# Nanobody mutations against the bacterial FAD assembly factor SdhE

SdhE target sequence: MNSSAPVTSSSPPPTGRDENEIVDPLAARRRRLHYRSWHRGTKEADILIGGFCDKHLADWGEAEIQWYEQLLEETDVDIMAWAIGTAPVPERYQGEIMSAMQALDYLSTP

Starting nanobody sequence: DVQLQESGGGLVQAGGSLRLSCAASGSVFSLLVMGWWRQAPGKEREFVARINYAGITKLADSVKGRFTISIDSAENTLALQMNRLKPEDTAVYYCFALGEGAYWGQGTQVTVSS

Folding the sequences together gives this model.
Amino acid sequence: MNSSAPVTSSSPPPTGRDENEIVDPLAARRRRLHYRSWHRGTKEADILIGGFCDKHLADWGEAEIQWYEQLLEETDVDIMAWAIGTAPVPERYQGEIMSAMQALDYLSTP
Amino acid sequence: DVQLQESGGGLVQAGGSLRLSCAASGSVFSLLVMGWWRQAPGKEREFVARINYAGITKLADSVKGRFTISIDSAENTLALQMNRLKPEDTAVYYCFALGEGAYWGQGTQVTVSS
Repeated sequence: MNSSAPVTSSSPPPTGRDENEIVDPLAARRRRLHYRSWHRGTKEADILIGGFCDKHLADWGEAEIQWYEQLLEETDVDIMAWAIGTAPVPERYQGEIMSAMQALDYLSTP
Repeated sequence: DVQLQESGGGLVQAGGSLRLSCAASGSVFSLLVMGWWRQAPGKEREFVARINYAGITKLADSVKGRFTISIDSAENTLALQMNRLKPEDTAVYYCFALGEGAYWGQGTQVTVSS
């Protein structure tokens, strides 16, 4: 018996993607970013970074997701200082996404 | 935890002024940002003004030139001076603070009659 696909459909990884990944090929990366955004080192970082993520993540394409993946490798001290304006934003992070983070409008809940 | 208490709202004629205050108490040492948001009937809450702990401010375009935000950081008392009020400024005004949590006051009503 050959090791042709039909006979040895033994295993993992599954032969195909789940339907959510086919429809949204970035789904796994979005899930990971959501988790990381809410599991920072301080309560204030969780709220700011997690809240920002909650507002914007679903709308991002690959370039924004890649940018955000890089941002979350920075220390929370630095991210928070950039977001609230107590330190200048490094050139590599300047742009529309950082401007949105600095707007703080994603924390508006009664 | 932080407690926020607004005061200074009320009824004023168009063209008049009001000064809102927000007293912050509790674990206020780590507050990073304070500000004001407002919500008119049937509308979504909208940003009005904020100030960070370094004193850097931002105001919404709709209130620039009319409103001024300030903070006494030693007393953690936030103020919003509202001048040349218009009927469209009518709303409940909420004090906001960001620190170890996101904290909101109960709101104070501002009503501007024409």

The site combined helical and loop residues of SdhE. Nanobody CDR1 lay against the target's Glu44, Ile84 and Leu104, and CDR3 against its Leu107. CDR2 hydrogen-bonded to the target backbone at Ile84 and Gln102, while framework residues met the target's C-terminal tail.

All structures and outcomes here were computed, and none was measured. Each mutant was compared with the working design, the best one up to that point. Mutations are always in the nanobody, and numbering is sequential along each chain, not by an antibody scheme.

## 1. Ala102→Val

Ala102→Val in CDR3 outperformed the starting design in silico. Alanine had only grazed target Ile47, whereas valine packed against target Leu107, probably because its extra methyl groups reached that greasy side chain. Nanobody Asn52 also gained contact with target Thr86. This mutant became the working design.

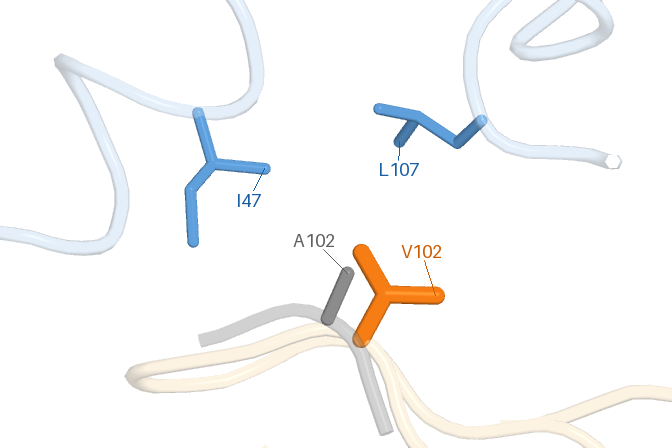
Ala102→Val near target Ile47 and Leu107, with the old side chain gray, the new one orange and target residues blue. In every panel, a dashed line is a polar contact in that particular model; some don't hold up in repeat predictions, and the text doesn't count them.

## 2. Asn52→Gln, Leu98→Asp, Gly101→Ser

With Asn52→Gln in CDR2 and Leu98→Asp and Gly101→Ser in CDR3, predicted binding was far weaker. No reliable complex emerged. Asn52 had hydrogen-bonded to the backbone of target Ile84, Leu98 had packed on target Leu107, and Gly101 had skimmed target Ile47. A charge at a hydrophobic contact was a plausible liability, but the effects could not be separated.

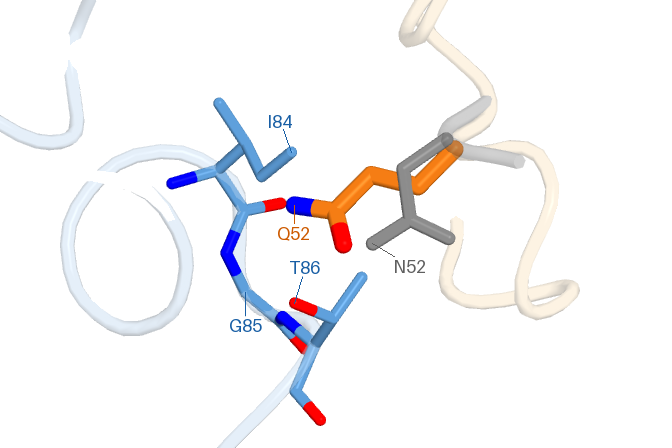
Asn52→Gln, overlaid on the earlier pose, beside target Ile84, Gly85 and Thr86.

## 3. Asn52→Phe, Gly99→Asp, Gly101→Trp

Combining Asn52→Phe, Gly99→Asp and Gly101→Trp was predicted to be highly damaging, and left the binding mode uncertain. Phenylalanine lacks asparagine's hydrogen-bonding amide, aspartate put an acid where glycine had brushed target Glu44, and tryptophan added bulk near target Ile47. Any of these could have contributed.

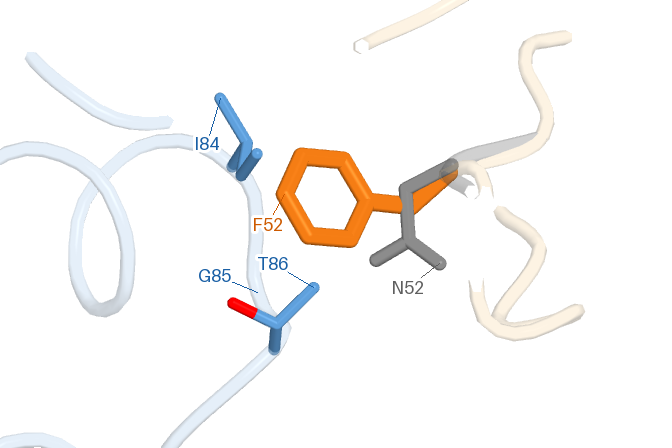
Asn52→Phe, overlaid on the earlier pose, near target Ile84, Gly85 and Thr86.

## 4. Val102→Met

The Val102→Met mutant was predicted to bind much worse. Valine's packing on target Leu107 gave way to a complex that could not be modelled with confidence. Since both residues are hydrophobic, methionine's length or flexibility was the likelier problem.

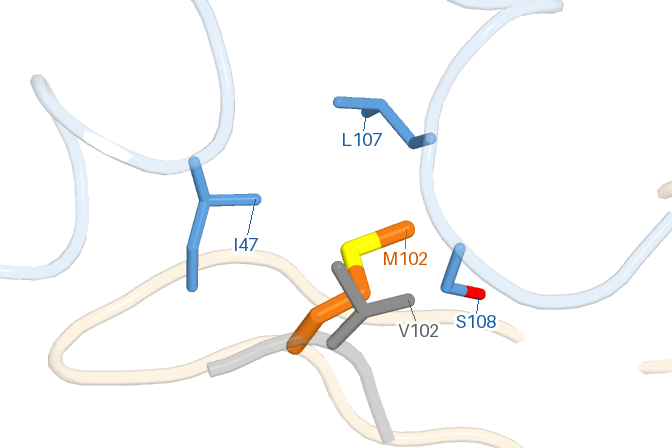
Val102→Met with target Ile47, Leu107 and Ser108.

## 5. Ala54→His

Ala54→His in CDR2 reduced predicted binding. Histidine packed on target Thr86, which alanine had scarcely reached. However, neighboring Tyr53 lost its packing on target Ile84, and nanobody Leu32 picked up that residue instead. The exchange may have cost more than the new contact supplied.

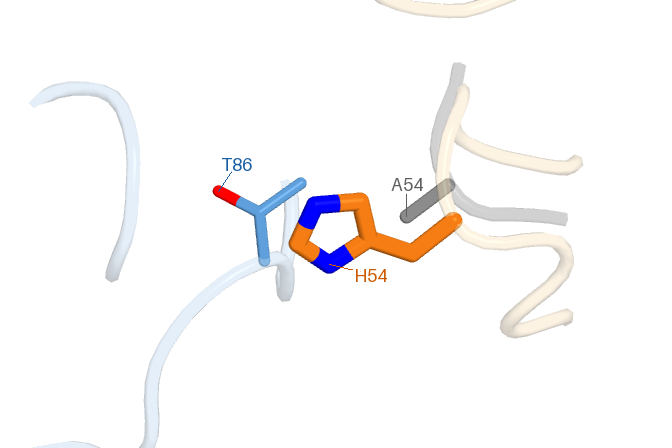
Ala54→His beside target Thr86.

## 6. Asn52→Ile

Asn52→Ile underperformed badly in silico, giving no dependable pose. Asparagine had bonded to the backbone of target Ile84 and rested against target Thr86. Isoleucine is similar in size but has no polar side-chain atoms, suggesting that the hydrogen bond mattered.

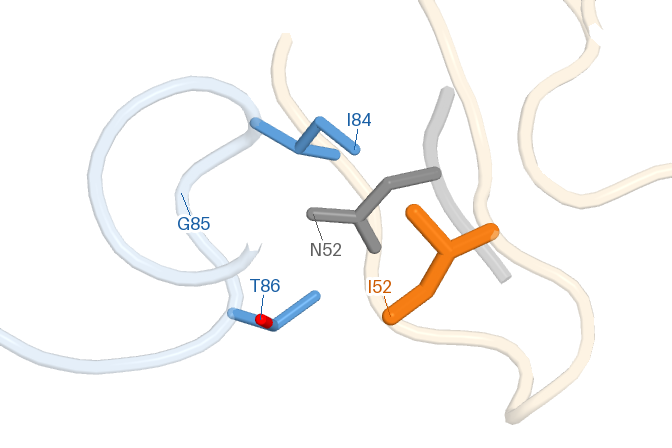
Asn52→Ile with target Ile84, Gly85 and Thr86.

## 7. Ile56→Thr

Ile56→Thr in CDR2 left predicted binding essentially unchanged. Both side chains merely brushed target Gly85, so polarity probably mattered little at this edge. The working design kept isoleucine.

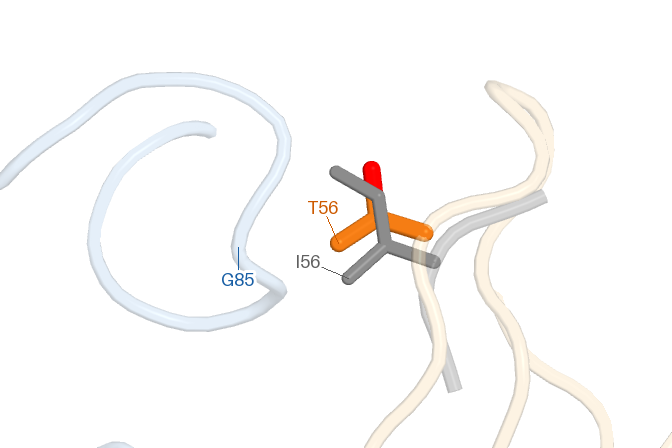
Ile56→Thr near target Gly85.

## 8. Tyr53→Phe, Lys58→Glu, Glu100→Arg

Predicted binding fell sharply with Tyr53→Phe and Lys58→Glu in CDR2 plus Glu100→Arg in CDR3. Tyrosine had packed on target Ile84 and Thr86, but phenylalanine held no steady contact, nor did either residue at position 58. Arginine removed a like-charge pairing with target Glu44, yet only grazed Glu44 and Lys43, where glutamate had packed. Lost packing may have outweighed the charge relief, though no mutation could be singled out.

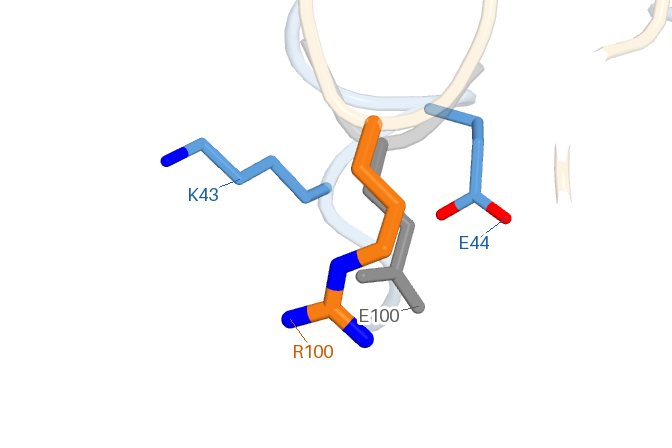
Glu100→Arg beside target Lys43 and Glu44.

## 9. Val33→His

The Val33→His mutant, altered in CDR1, was predicted to bind far worse. Valine had packed on target Ile84, and with histidine no trustworthy pose was found. A larger, polar ring probably fitted poorly against this hydrophobic surface.

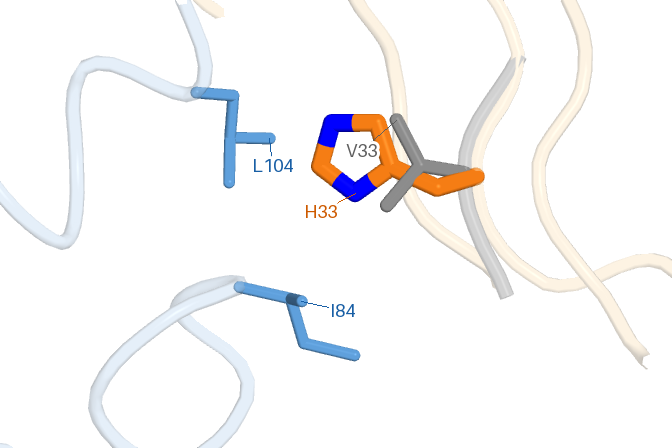
Val33→His, overlaid on the earlier pose, near target Ile84 and Leu104.

## 10. Leu32→Ile, Arg50→Asn, Gly99→Tyr

Together, Leu32→Ile in CDR1, Arg50→Asn in CDR2 and Gly99→Tyr in CDR3 greatly weakened predicted binding. Leu32 and Gly99 had adjoined target Glu44, while Arg50 had bonded to the backbone of target Gln102 and packed on target Leu104. Asparagine may have been too short for that role, but the mutant's pose was too uncertain to show a cause.

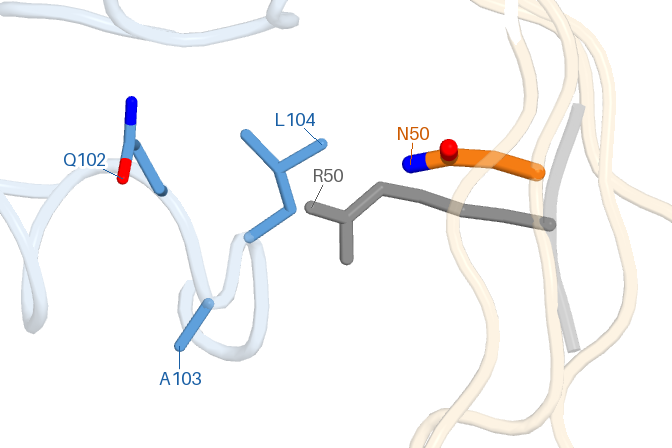
Arg50→Asn with target Gln102, Ala103 and Leu104.

## 11. Leu98→Met

Leu98→Met was predicted to be severely damaging. Methionine kept leucine's contact with target Leu107 and added target Ile84, but the nanobody shifted. Its Asn52 lost packing on target Thr86, and its Tyr53 on target Ile84. The flexible chain seemed to gain a local contact at CDR2's expense.

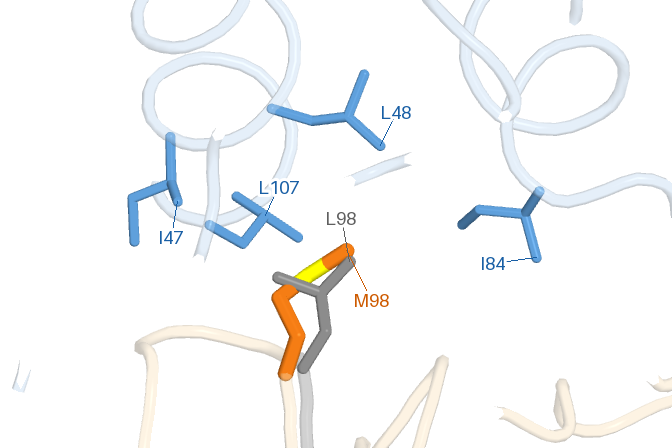
Leu98→Met among target Ile47, Leu48, Ile84 and Leu107.

## 12. Arg50→Tyr

Arg50→Tyr was predicted to be tolerated, with no clear gain. Tyrosine preserved both the hydrogen bond to the backbone of target Gln102 and the packing on target Leu104, and nanobody Lys58 gained contact with that glutamine. Reach and a hydrogen-bond donor apparently mattered more than charge. Arginine stayed in the working design.

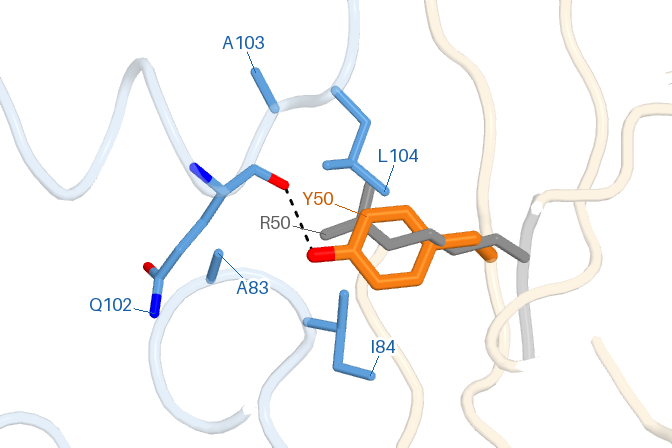
Arg50→Tyr near target Ile84, Gln102 and Leu104.

## 13. Ala54→Arg, Leu98→Phe, Val102→Ala

Predicted binding was stronger with Ala54→Arg, Leu98→Phe and Val102→Ala. Where leucine had packed only on target Leu107, phenylalanine also reached target Glu44, Ile47, Leu48 and Met80. Arginine packed on target Thr86, and alanine retained valine's contact with target Leu107. A rigid ring filling a largely hydrophobic hollow was an attractive explanation, but it was not tested alone. All three mutations were carried forward.

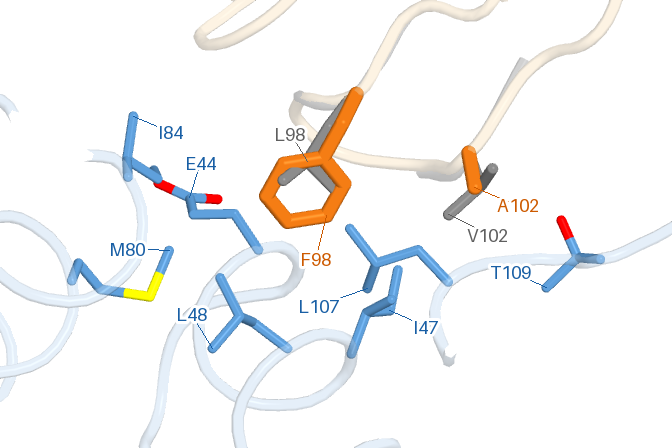
Leu98→Phe and Val102→Ala among target Glu44, Ile47, Leu48, Met80 and Leu107.

## 14. Ala102→Val

Ala102→Val, now alongside Arg54 and Phe98, improved predicted binding. Both residues packed on target Leu107, so the contacts alone did not explain the difference, though valine may have filled the space better. The preceding gain therefore probably came from Arg54, Phe98 or both. Valine rejoined the working design.

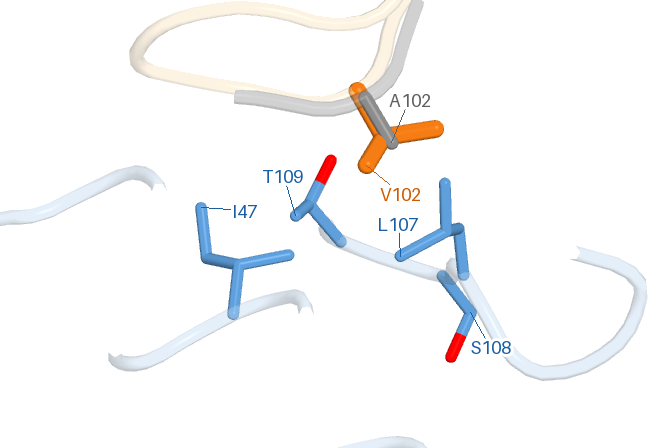
Ala102→Val with target Ile47, Leu107, Ser108 and Thr109.

## 15. Gly101→Gln

The Gly101→Gln mutant underperformed in silico. Like glycine, glutamine only skimmed target Ile47. Nanobody Tyr53 lost its packing on target Ile84, while Leu32 and Asn52 gained it. The added side chain may have altered CDR3's shape and nudged the other loops.

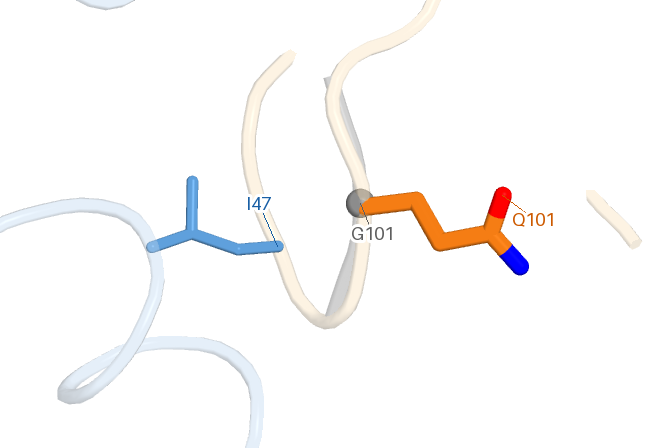
Gly101→Gln near target Ile47.

## 16. Glu100→Asp

Predicted binding was about the same after Glu100→Asp. The shorter acid still packed on target Lys43 and no longer sat close to the like charge of target Glu44. That relief brought no evident benefit, and glutamate was retained.

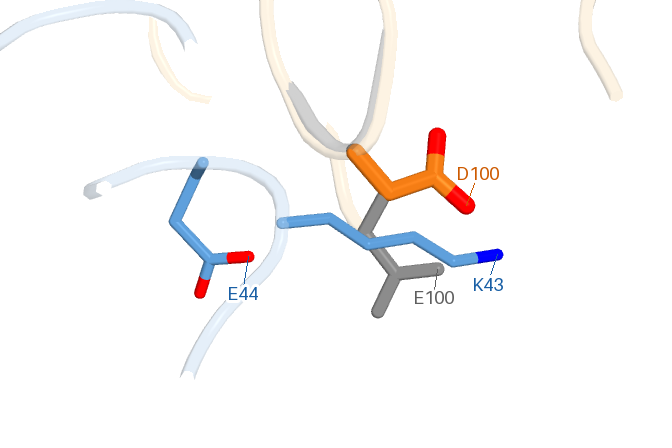
Glu100→Asp beside target Lys43 and Glu44.

## 17. Val102→Ser

Val102→Ser made predicted binding much weaker. Valine had packed on target Leu107, whereas serine made only glancing contact with target Ile47, Leu107 and Ser108. Packing on target Ile84 again passed from nanobody Tyr53 to Leu32 and Asn52. A small hydroxyl-bearing side chain was probably a poor match for this nonpolar patch.

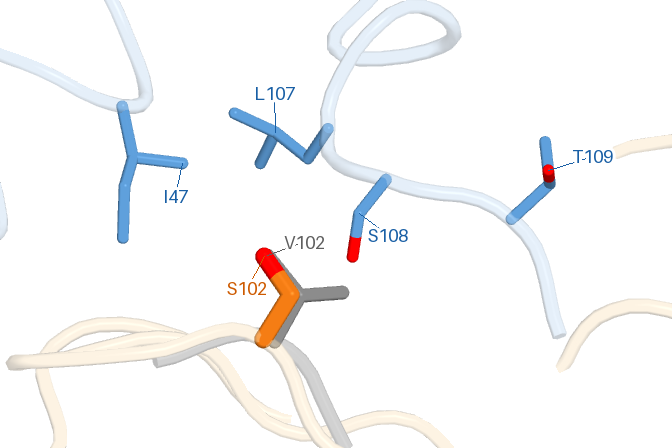
Val102→Ser with target Ile47, Leu107, Ser108 and Thr109.

## 18. Gly99→Arg

The Gly99→Arg mutant was predicted to bind far worse. Despite its opposite charge, arginine just brushed target Glu44, as glycine had. Nanobody Glu100 no longer lay close to that acid, and Tyr53 gained a hydrogen bond to target Thr86, but Tyr53 also ceded its packing on target Ile84 to Leu32 and Asn52. CDR3 may have needed glycine's small size or backbone freedom here.

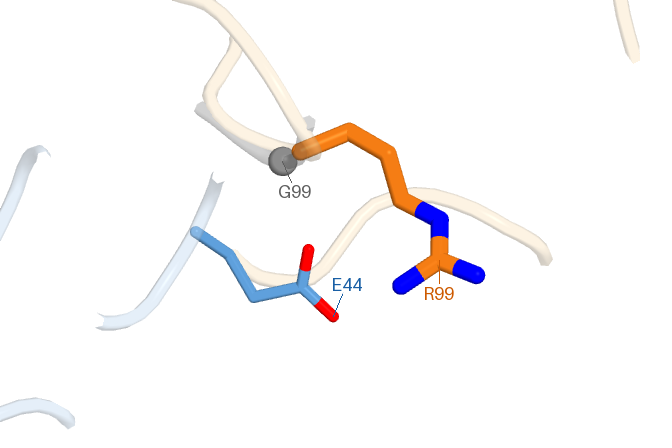
Gly99→Arg near target Glu44.

## The final design and what SdhE wants

The best design was mutant 14, carrying Ala54→Arg, Leu98→Phe and Ala102→Val. It far outperformed the starting nanobody in silico, with a confidently modelled interface.

Final nanobody sequence: DVQLQESGGGLVQAGGSLRLSCAASGSVFSLLVMGWWRQAPGKEREFVARINYRGITKLADSVKGRFTISIDSAENTLALQMNRLKPEDTAVYYCFAFGEGVYWGQGTQVTVSS

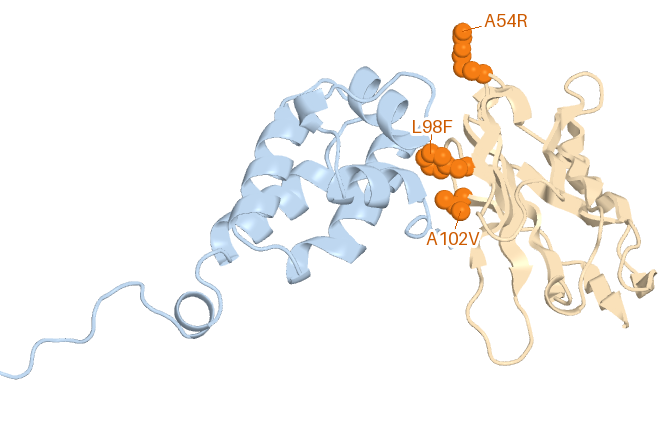
The final complex, with the target pale blue, the nanobody pale orange and side chains that differ from the start as orange spheres.

The predictions favored hydrophobic side chains of the proper shape in CDR3. Nanobody Phe98 covered target Ile47, Leu48, Met80 and Leu107, with Phe96 and Val102 also on that last leucine. Valine was preferred at 102 over alanine, serine and methionine. The separate contributions of Phe98 and of Arg54, on target Thr86, remained unresolved.

Around target Ile84, the predictions favored compact Val33, hydrogen-bonding Asn52 and aromatic Tyr53 in the nanobody. Every mutant seen to lose the packing between position 53 and that isoleucine was predicted to bind worse. Position 50 accepted arginine or tyrosine, both long donors able to reach the backbone of target Gln102. Threonine at 56 and aspartate at 100 were also tolerated.

The predictions argued against methionine at nanobody position 98, histidine at 33 or 54, and replacing Asn52, Gly99 or Gly101. Extra contacts were no advantage in these models when they came with a loosening of CDR2's hold on target Ile84.